Engineer: The target is a PAAR motif family protein.

Target sequence: MTNAGFVRVGDKTECGGTVLEGDATCVSHGRAYAFQGARVSCRKRCVIAEGDMRHILSNGRPRVVHGMKTSGGCVCESTLNGTDGIGSGA

Starting binder: SSAEEYYRLIESGSKEELARAARRELRRGELSPRELSRLRLLAYMAAERLGDPEKKRRAQRLIKEAGGNPRALKEAIREVIRIVEAN

Predicted structure:
Amino acid sequence: MTNAGFVRVGDKTECGGTVLEGDATCVSHGRAYAFQGARVSCRKRCVIAEGDMRHILSNGRPRVVHGMKTSGGCVCESTLNGTDGIGSGA
Amino acid sequence: SSAEEYYRLIESGSKEELARAARRELRRGELSPRELSRLRLLAYMAAERLGDPEKKRRAQRLIKEAGGNPRALKEAIREVIRIVEAN
């Protein structure tokens, strides 16, 4: 089974949006990790509505994993599933 | 559903609606991790909608400095709600 990867700037949502914000001090392969409340391009005021309180970024906001939803109800899709995320070894 | 109401508030709620929802969540007492994360974002987005940049920065910093500690976060959020309701 693949683990749920962390979401980063540039990752897509199932509605065709793109994650626009991340913590610039926490970068993986040139892309900053997203956080709860990060803007998404799908529409005005759309943000990532969920976050993992057990994994707080240096900007004080929870990380986002694959499957967490935006305020528009659309799933964020990680490009790090199975490599960098939650559930490794589970 | 309550999840649908949460999503609507985050996207379209006024700072007053967001603060009111956060206050309701604080009154419920013990919160699960998911409920706590939603409370955090309700308060953060209420602060985001403040017009005064200094008050916005102050309110959001309170939430940031509380980190993941539930007691500290609830105390920070009570103060954020007070700032929002006063402005």

All structures and binding effects here are computed predictions, not measurements.

The first round is Y7E. Binder Tyr7 rests against target Ala49 and Ser71 and hydrogen-bonds to Glu50. Is the variant predicted to bind more strongly than the start, or more weakly?

Analyst: More weakly, so the start remains the running best. No reliable pose emerges. Glutamate probably gives up the ring's packing while bringing negative charge toward target Glu50.

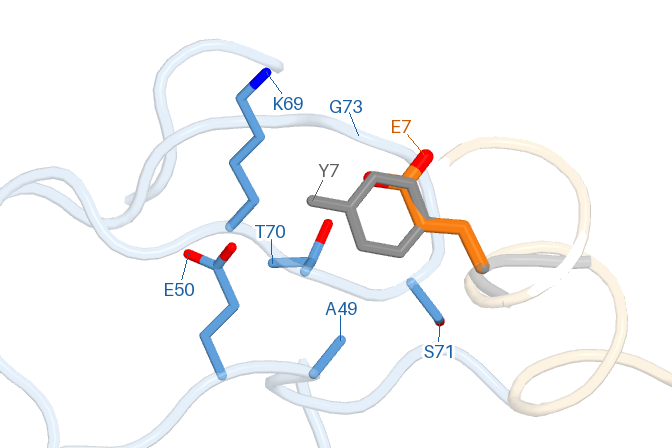
Y7E near target Ala49, Glu50 and Ser71, with the old side chain gray, the new one orange and target residues blue. Each close-up shows one of several predicted models, with close polar atoms joined by dashes; only those that persist from model to model count as bonds in the text.

Engineer: Binder Arg38 forms a salt bridge with target Glu50, while Arg40 lies against target Met53 and Pro62 and hydrogen-bonds to the Gly60 backbone. Does R38P with R40E damage binding?

Analyst: It does; predicted binding suffers badly, and the binder's placement is uncertain. Proline may distort helix 3 and glutamate may forfeit Arg40's contacts, but their effects can't be separated.

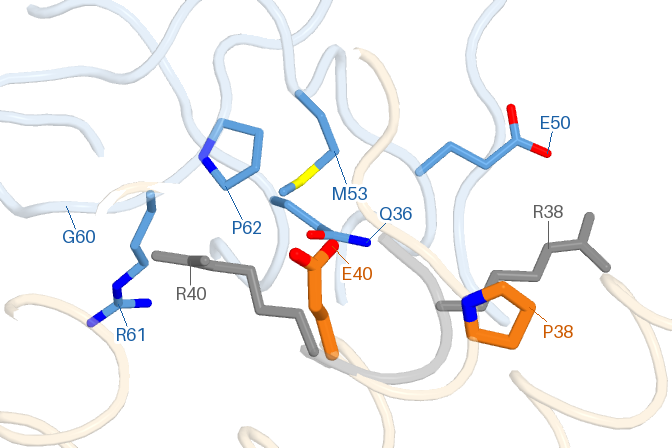
R38P and R40E laid onto the earlier pose, near target Glu50, Met53, Gly60 and Pro62.

Engineer: Leu41, on binder helix 3, nestles against target Gln36, Gly37 and Ala49. How would binding shift with L41S?

Analyst: It is predicted to weaken sharply, with no dependable pose. Serine is probably too small and polar to fill that spot.

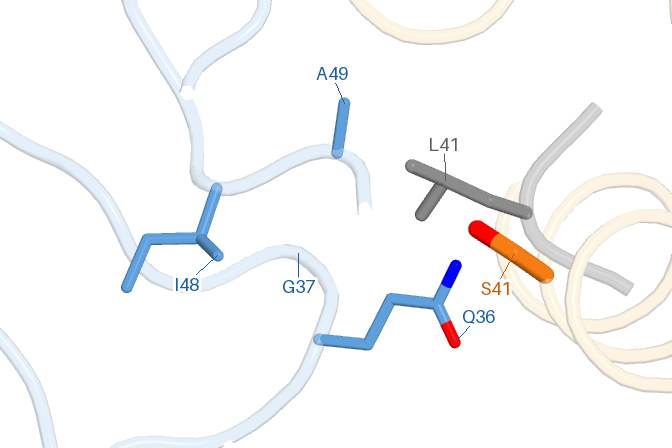
L41S beside target Gln36, Gly37 and Ala49.

Engineer: R38K changes the binder arginine paired with target Glu50. Does it gain or lose affinity?

Analyst: Neither; predicted affinity is roughly conserved, and Arg38 stays. Lysine only grazes target Gln36, suggesting the salt bridge is dispensable.

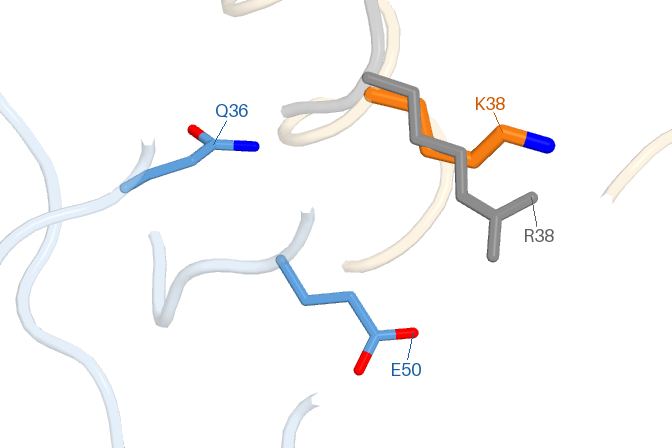
R38K with target Gln36 and Glu50.

Engineer: Binder Glu11 touches target Arg45 and Ser71 and forms a salt bridge with Arg43. Is E11K, with L41P at the leucine facing target Gln36, stronger or weaker?

Analyst: Far weaker in the prediction, with no trustworthy pose. Lysine may repel the target's arginines, and proline may disrupt helix 3.

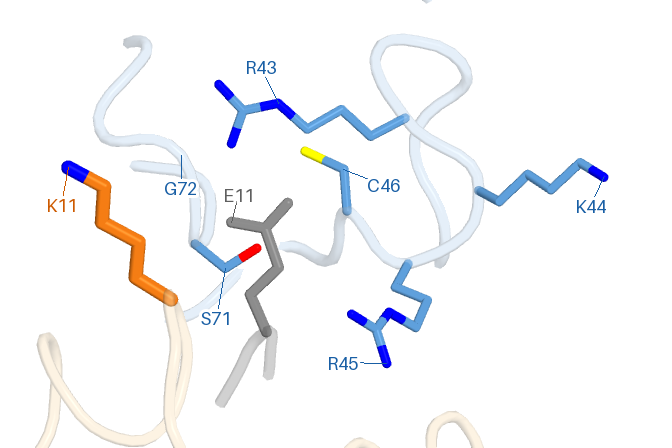
E11K near target Arg43, Arg45 and Ser71.

Engineer: Does E11N alone, replacing that partner of target Arg43, damage binding?

Analyst: It doesn't; predicted binding improves, making this the running best. Asn11 just brushes target Cys46 and Ser71. A shorter, neutral side chain may fit better, though these light contacts don't explain the gain.

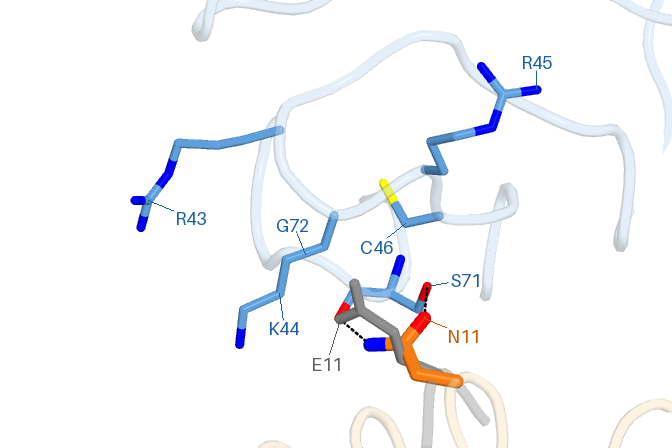
E11N near target Arg43, Cys46 and Ser71.

Engineer: Ser2 and Ala3, on binder helix 1, make no lasting target contact. How would binding shift with S2E and A3E?

Analyst: It is expected to strengthen, and both swaps carry forward. Glu2 has no steady partner and Glu3 sits near the like-charged target Glu50, so the contacts offer no explanation.

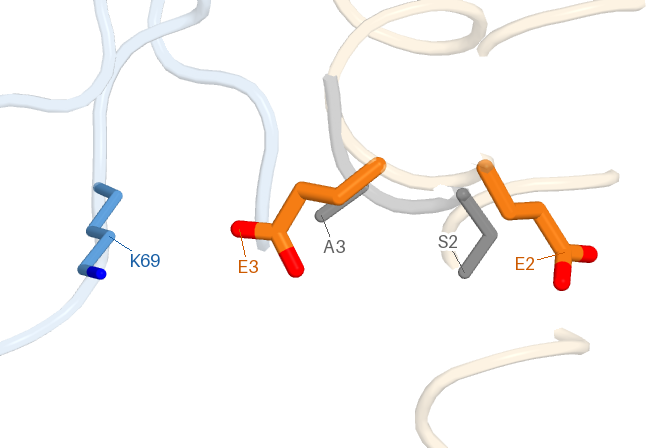
S2E and A3E with target Lys69.

Engineer: Lys56, on binder helix 4, has no regular target partner. Does K56R gain or lose affinity?

Analyst: Neither; computed affinity is about the same, so Lys56 stays. Arginine doesn't engage the target either, which probably explains it.

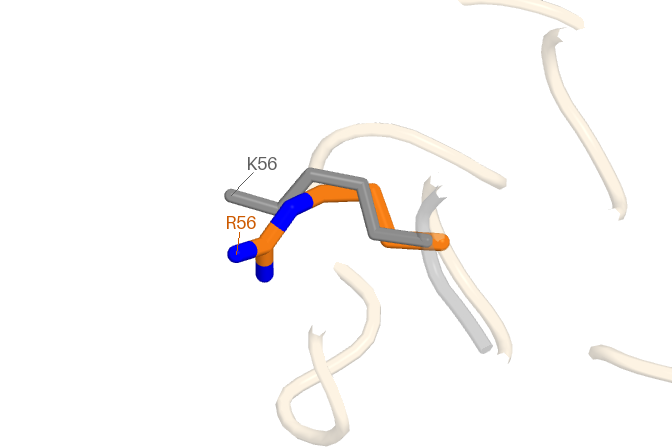
K56R, with no target residue close enough to draw.

Engineer: Met45, on binder helix 3, also lacks a steady contact. Is M45E stronger or weaker than the running best?

Analyst: Neither; it is predicted to bind about equally, and Met45 stays. Glu45 finds no partner. Binder Tyr7 gains contact with target Lys69 and a hydrogen bond to Glu50, without evident benefit.

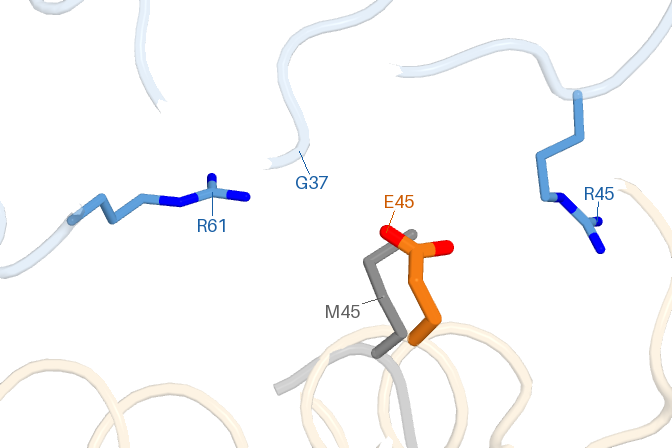
M45E with target Gly37, Arg45 and Arg61.

Engineer: Binder Ile10 leans on target Ser71, and Leu41 on target Gln36 and Ala49. Does I10W with L41W damage binding?

Analyst: It does; modelled binding suffers greatly, and no clear pose remains. Either tryptophan could be too bulky for this close-fitting patch.

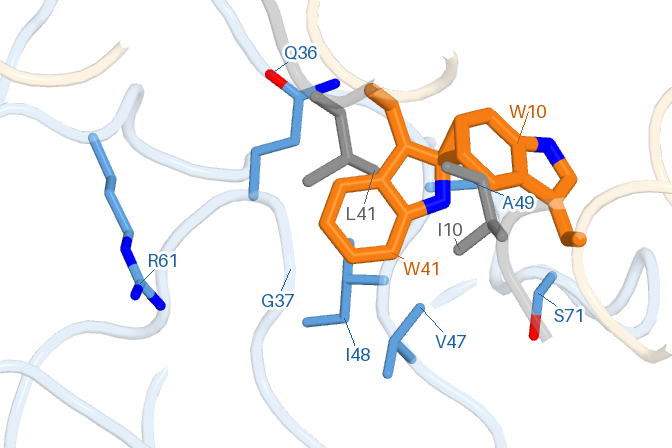
I10W and L41W near target Gln36, Ala49 and Ser71.

Engineer: Binder Tyr7 now touches target Ala49, Ser71 and Gly73, while Asn11 hydrogen-bonds to that serine's backbone and side chain. How would binding shift with Y7L and N11E?

Analyst: It is predicted to weaken. Leu7 keeps only Ser71. Glu11 regains the Arg43 salt bridge and touches target Arg45, which binder Arg49 now approaches with like charge. The lost packing and hydrogen bonds may outweigh the bridge.

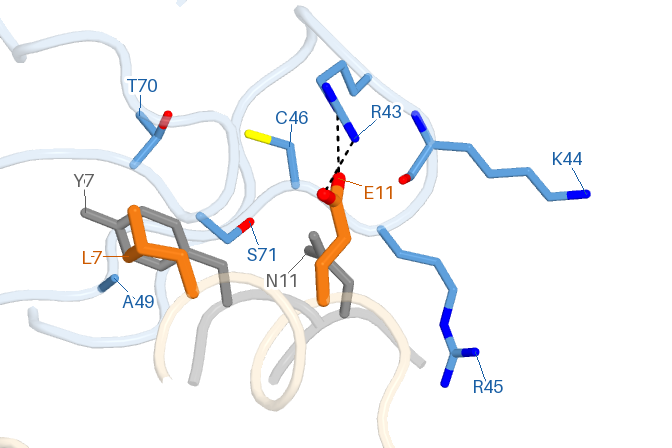
Y7L and N11E near target Arg43, Arg45, Ala49 and Ser71.

Engineer: Gly68, in a binder loop, skims target Met53 and Ile56. Does G68F gain or lose affinity?

Analyst: It loses much predicted affinity. Phe68 rests on Ile56, but binder Asn11 loses its hydrogen bonds to target Ser71. The ring may shift the binder, or the loop may need glycine's flexibility.

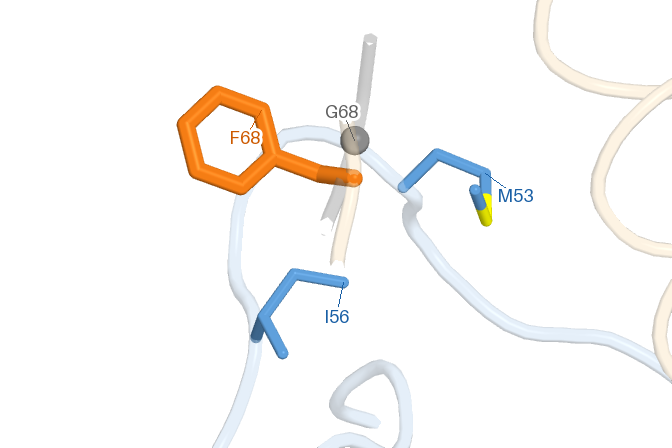
G68F beside target Met53 and Ile56.

Engineer: Tyr6, on binder helix 1, lies against target Ala49 and hydrogen-bonds to its backbone. Is Y6A stronger or weaker?

Analyst: Much weaker, as modelled. Ala6 loses touch with the target. Binder Ser37 gains hydrogen bonds to target Gln36 and Gly51, but binder Tyr7, Leu36 and Arg38 let go of Gly73, Met53 and Glu50, respectively. Tyr6 seems to anchor the wider interface.

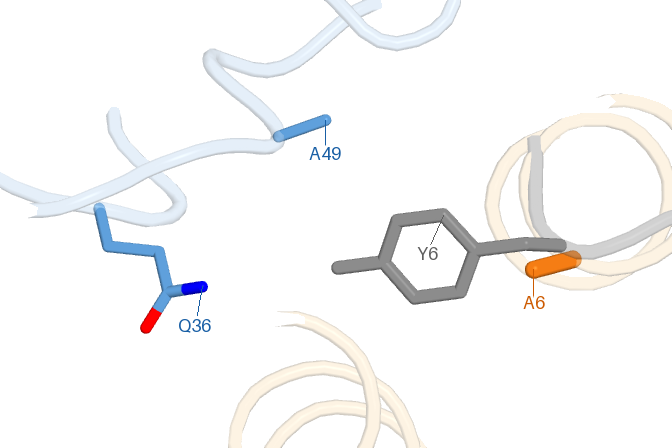
Y6A with target Gln36 and Ala49.

Engineer: Does I10S with L41T, replacing the residues against target Ser71, Gln36 and Ala49, damage binding?

Analyst: It does; predicted binding suffers severely, leaving the pose unresolved. Smaller, polar side chains probably bury this surface poorly.

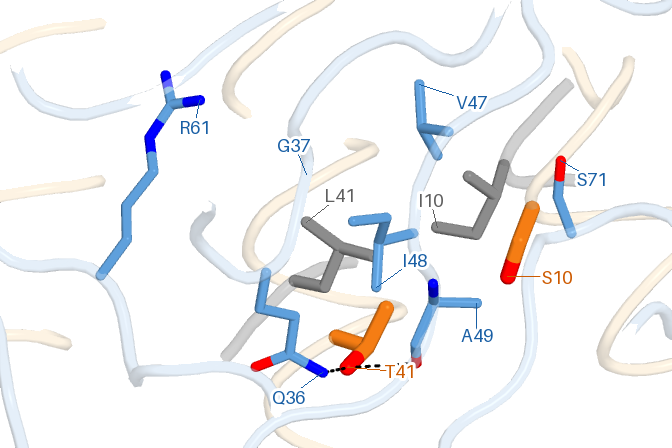
I10S and L41T near target Gln36, Ala49 and Ser71.

Engineer: Binder Pro33 lightly meets target Met53, and Leu41 still covers target Gln36 and Ala49. How would binding shift with P33Y and L41T?

Analyst: It is expected to weaken greatly, with no convincing pose. Losing Leu41 is the likely cause, given L41S, though Tyr33 may contribute.

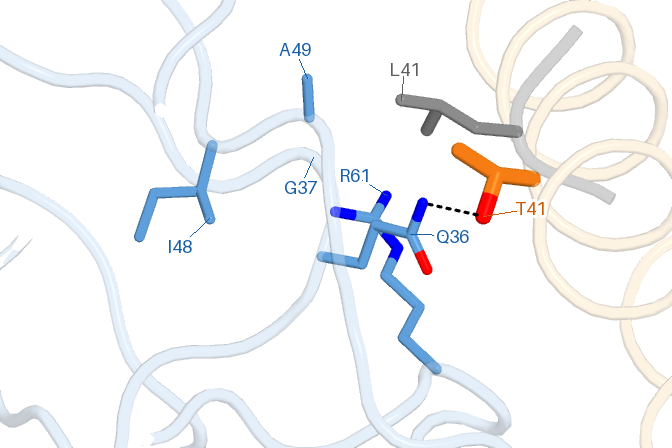
L41T near target Gln36, Gly37 and Ala49.

Engineer: Binder Tyr6 holds target Ala49, and Arg38 pairs with target Glu50. Does Y6H with R38V gain or lose affinity?

Analyst: Predicted affinity falls steeply, and the binder can't be placed reliably. Histidine may not reach the Ala49 backbone, and valine suits helices poorly; either could matter.

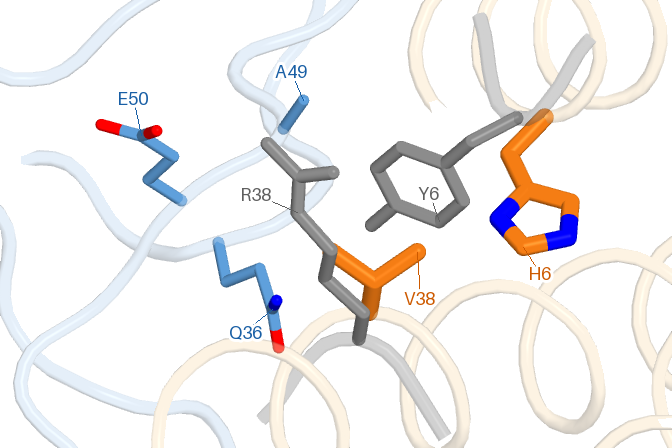
Y6H and R38V with target Gln36, Ala49 and Glu50.

Engineer: Tyr44, on binder helix 3, lies against target Arg61. Is Y44W stronger or weaker?

Analyst: Stronger in the prediction, so it becomes the running best. Trp44 keeps that contact, and its broader ring may offer arginine better packing or cation–pi attraction.

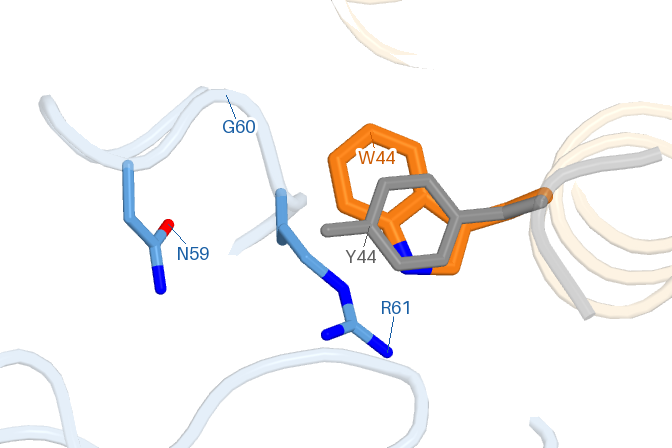
Y44W beside target Asn59, Gly60 and Arg61.

Engineer: Does Y6L, replacing the tyrosine hydrogen-bonded to target Ala49, damage binding?

Analyst: It does; computed binding suffers heavily. Leu6 makes no lasting contact, and binder Tyr7 loses target Gly73. Hydrophobicity alone apparently can't replace tyrosine's reach and hydroxyl.

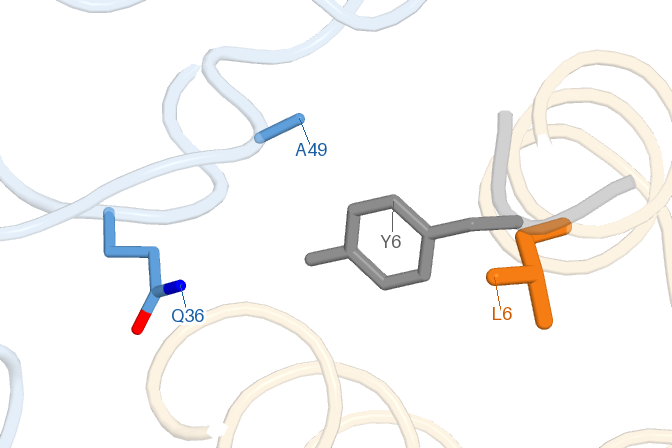
Y6L with target Gln36 and Ala49.

Engineer: Binder Glu25, in helix 2, and Asp52, in a loop, have no steady target contacts. How would binding shift with E25M and D52S?

Analyst: It is predicted to strengthen, and both are kept. Neither new residue engages the target. Binder Ile10 gains target Val47 and Ala49, Leu41 trades target Ala49 for Gly37, and Tyr7 loses target Gly73. Any benefit is probably indirect.

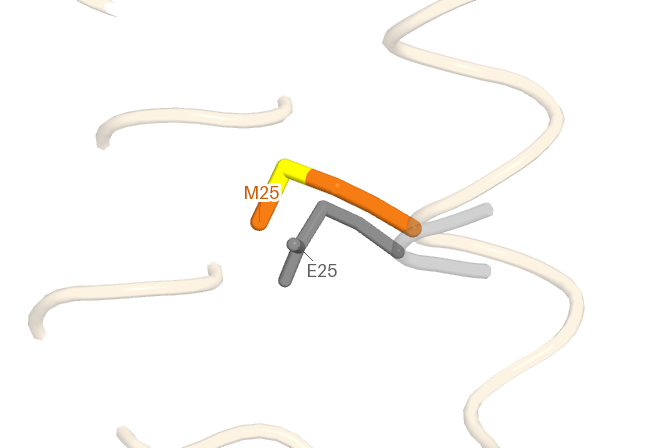
E25M, with no target residue close enough to draw.

Engineer: Which design is best overall?

Analyst: The one carrying S2E, A3E, E11N, E25M, Y44W and D52S. It has a confidently modelled interface and is predicted to bind far better than the start.

Final binder: SEEEEYYRLINSGSKEELARAARRMLRRGELSPRELSRLRLLAWMAAERLGSPEKKRRAQRLIKEAGGNPRALKEAIREVIRIVEAN

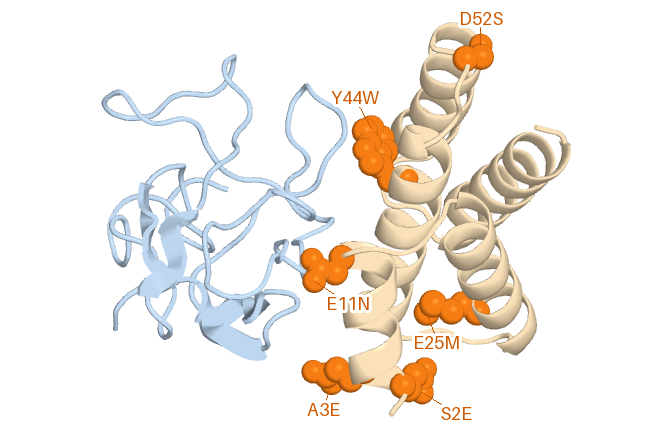
The whole final complex, with the target pale blue, the binder pale orange and side chains that differ from the start as orange spheres.

Engineer: What does this target want from a binder?

Analyst: The predictions favor an interface carried by binder helices 1 and 3. Tyr6 should reach the target's Ala49 backbone, Tyr7 should cover target Ala49 and Ser71, and Leu41 should fit against target Gln36 and Gly37. They prefer tryptophan at binder position 44, against target Arg61, and neutral asparagine over glutamate at 11.

Binder Ile10 and Arg40 supply packing, though neither is tested alone, while position 38 tolerates lysine. The paired swaps at 2 and 3, and at 25 and 52, help for unclear reasons.

The predictions argue against shortening Tyr6, putting an acid at 7, replacing Leu41 or adding bulk at Gly68, and probably against new prolines within helix 3.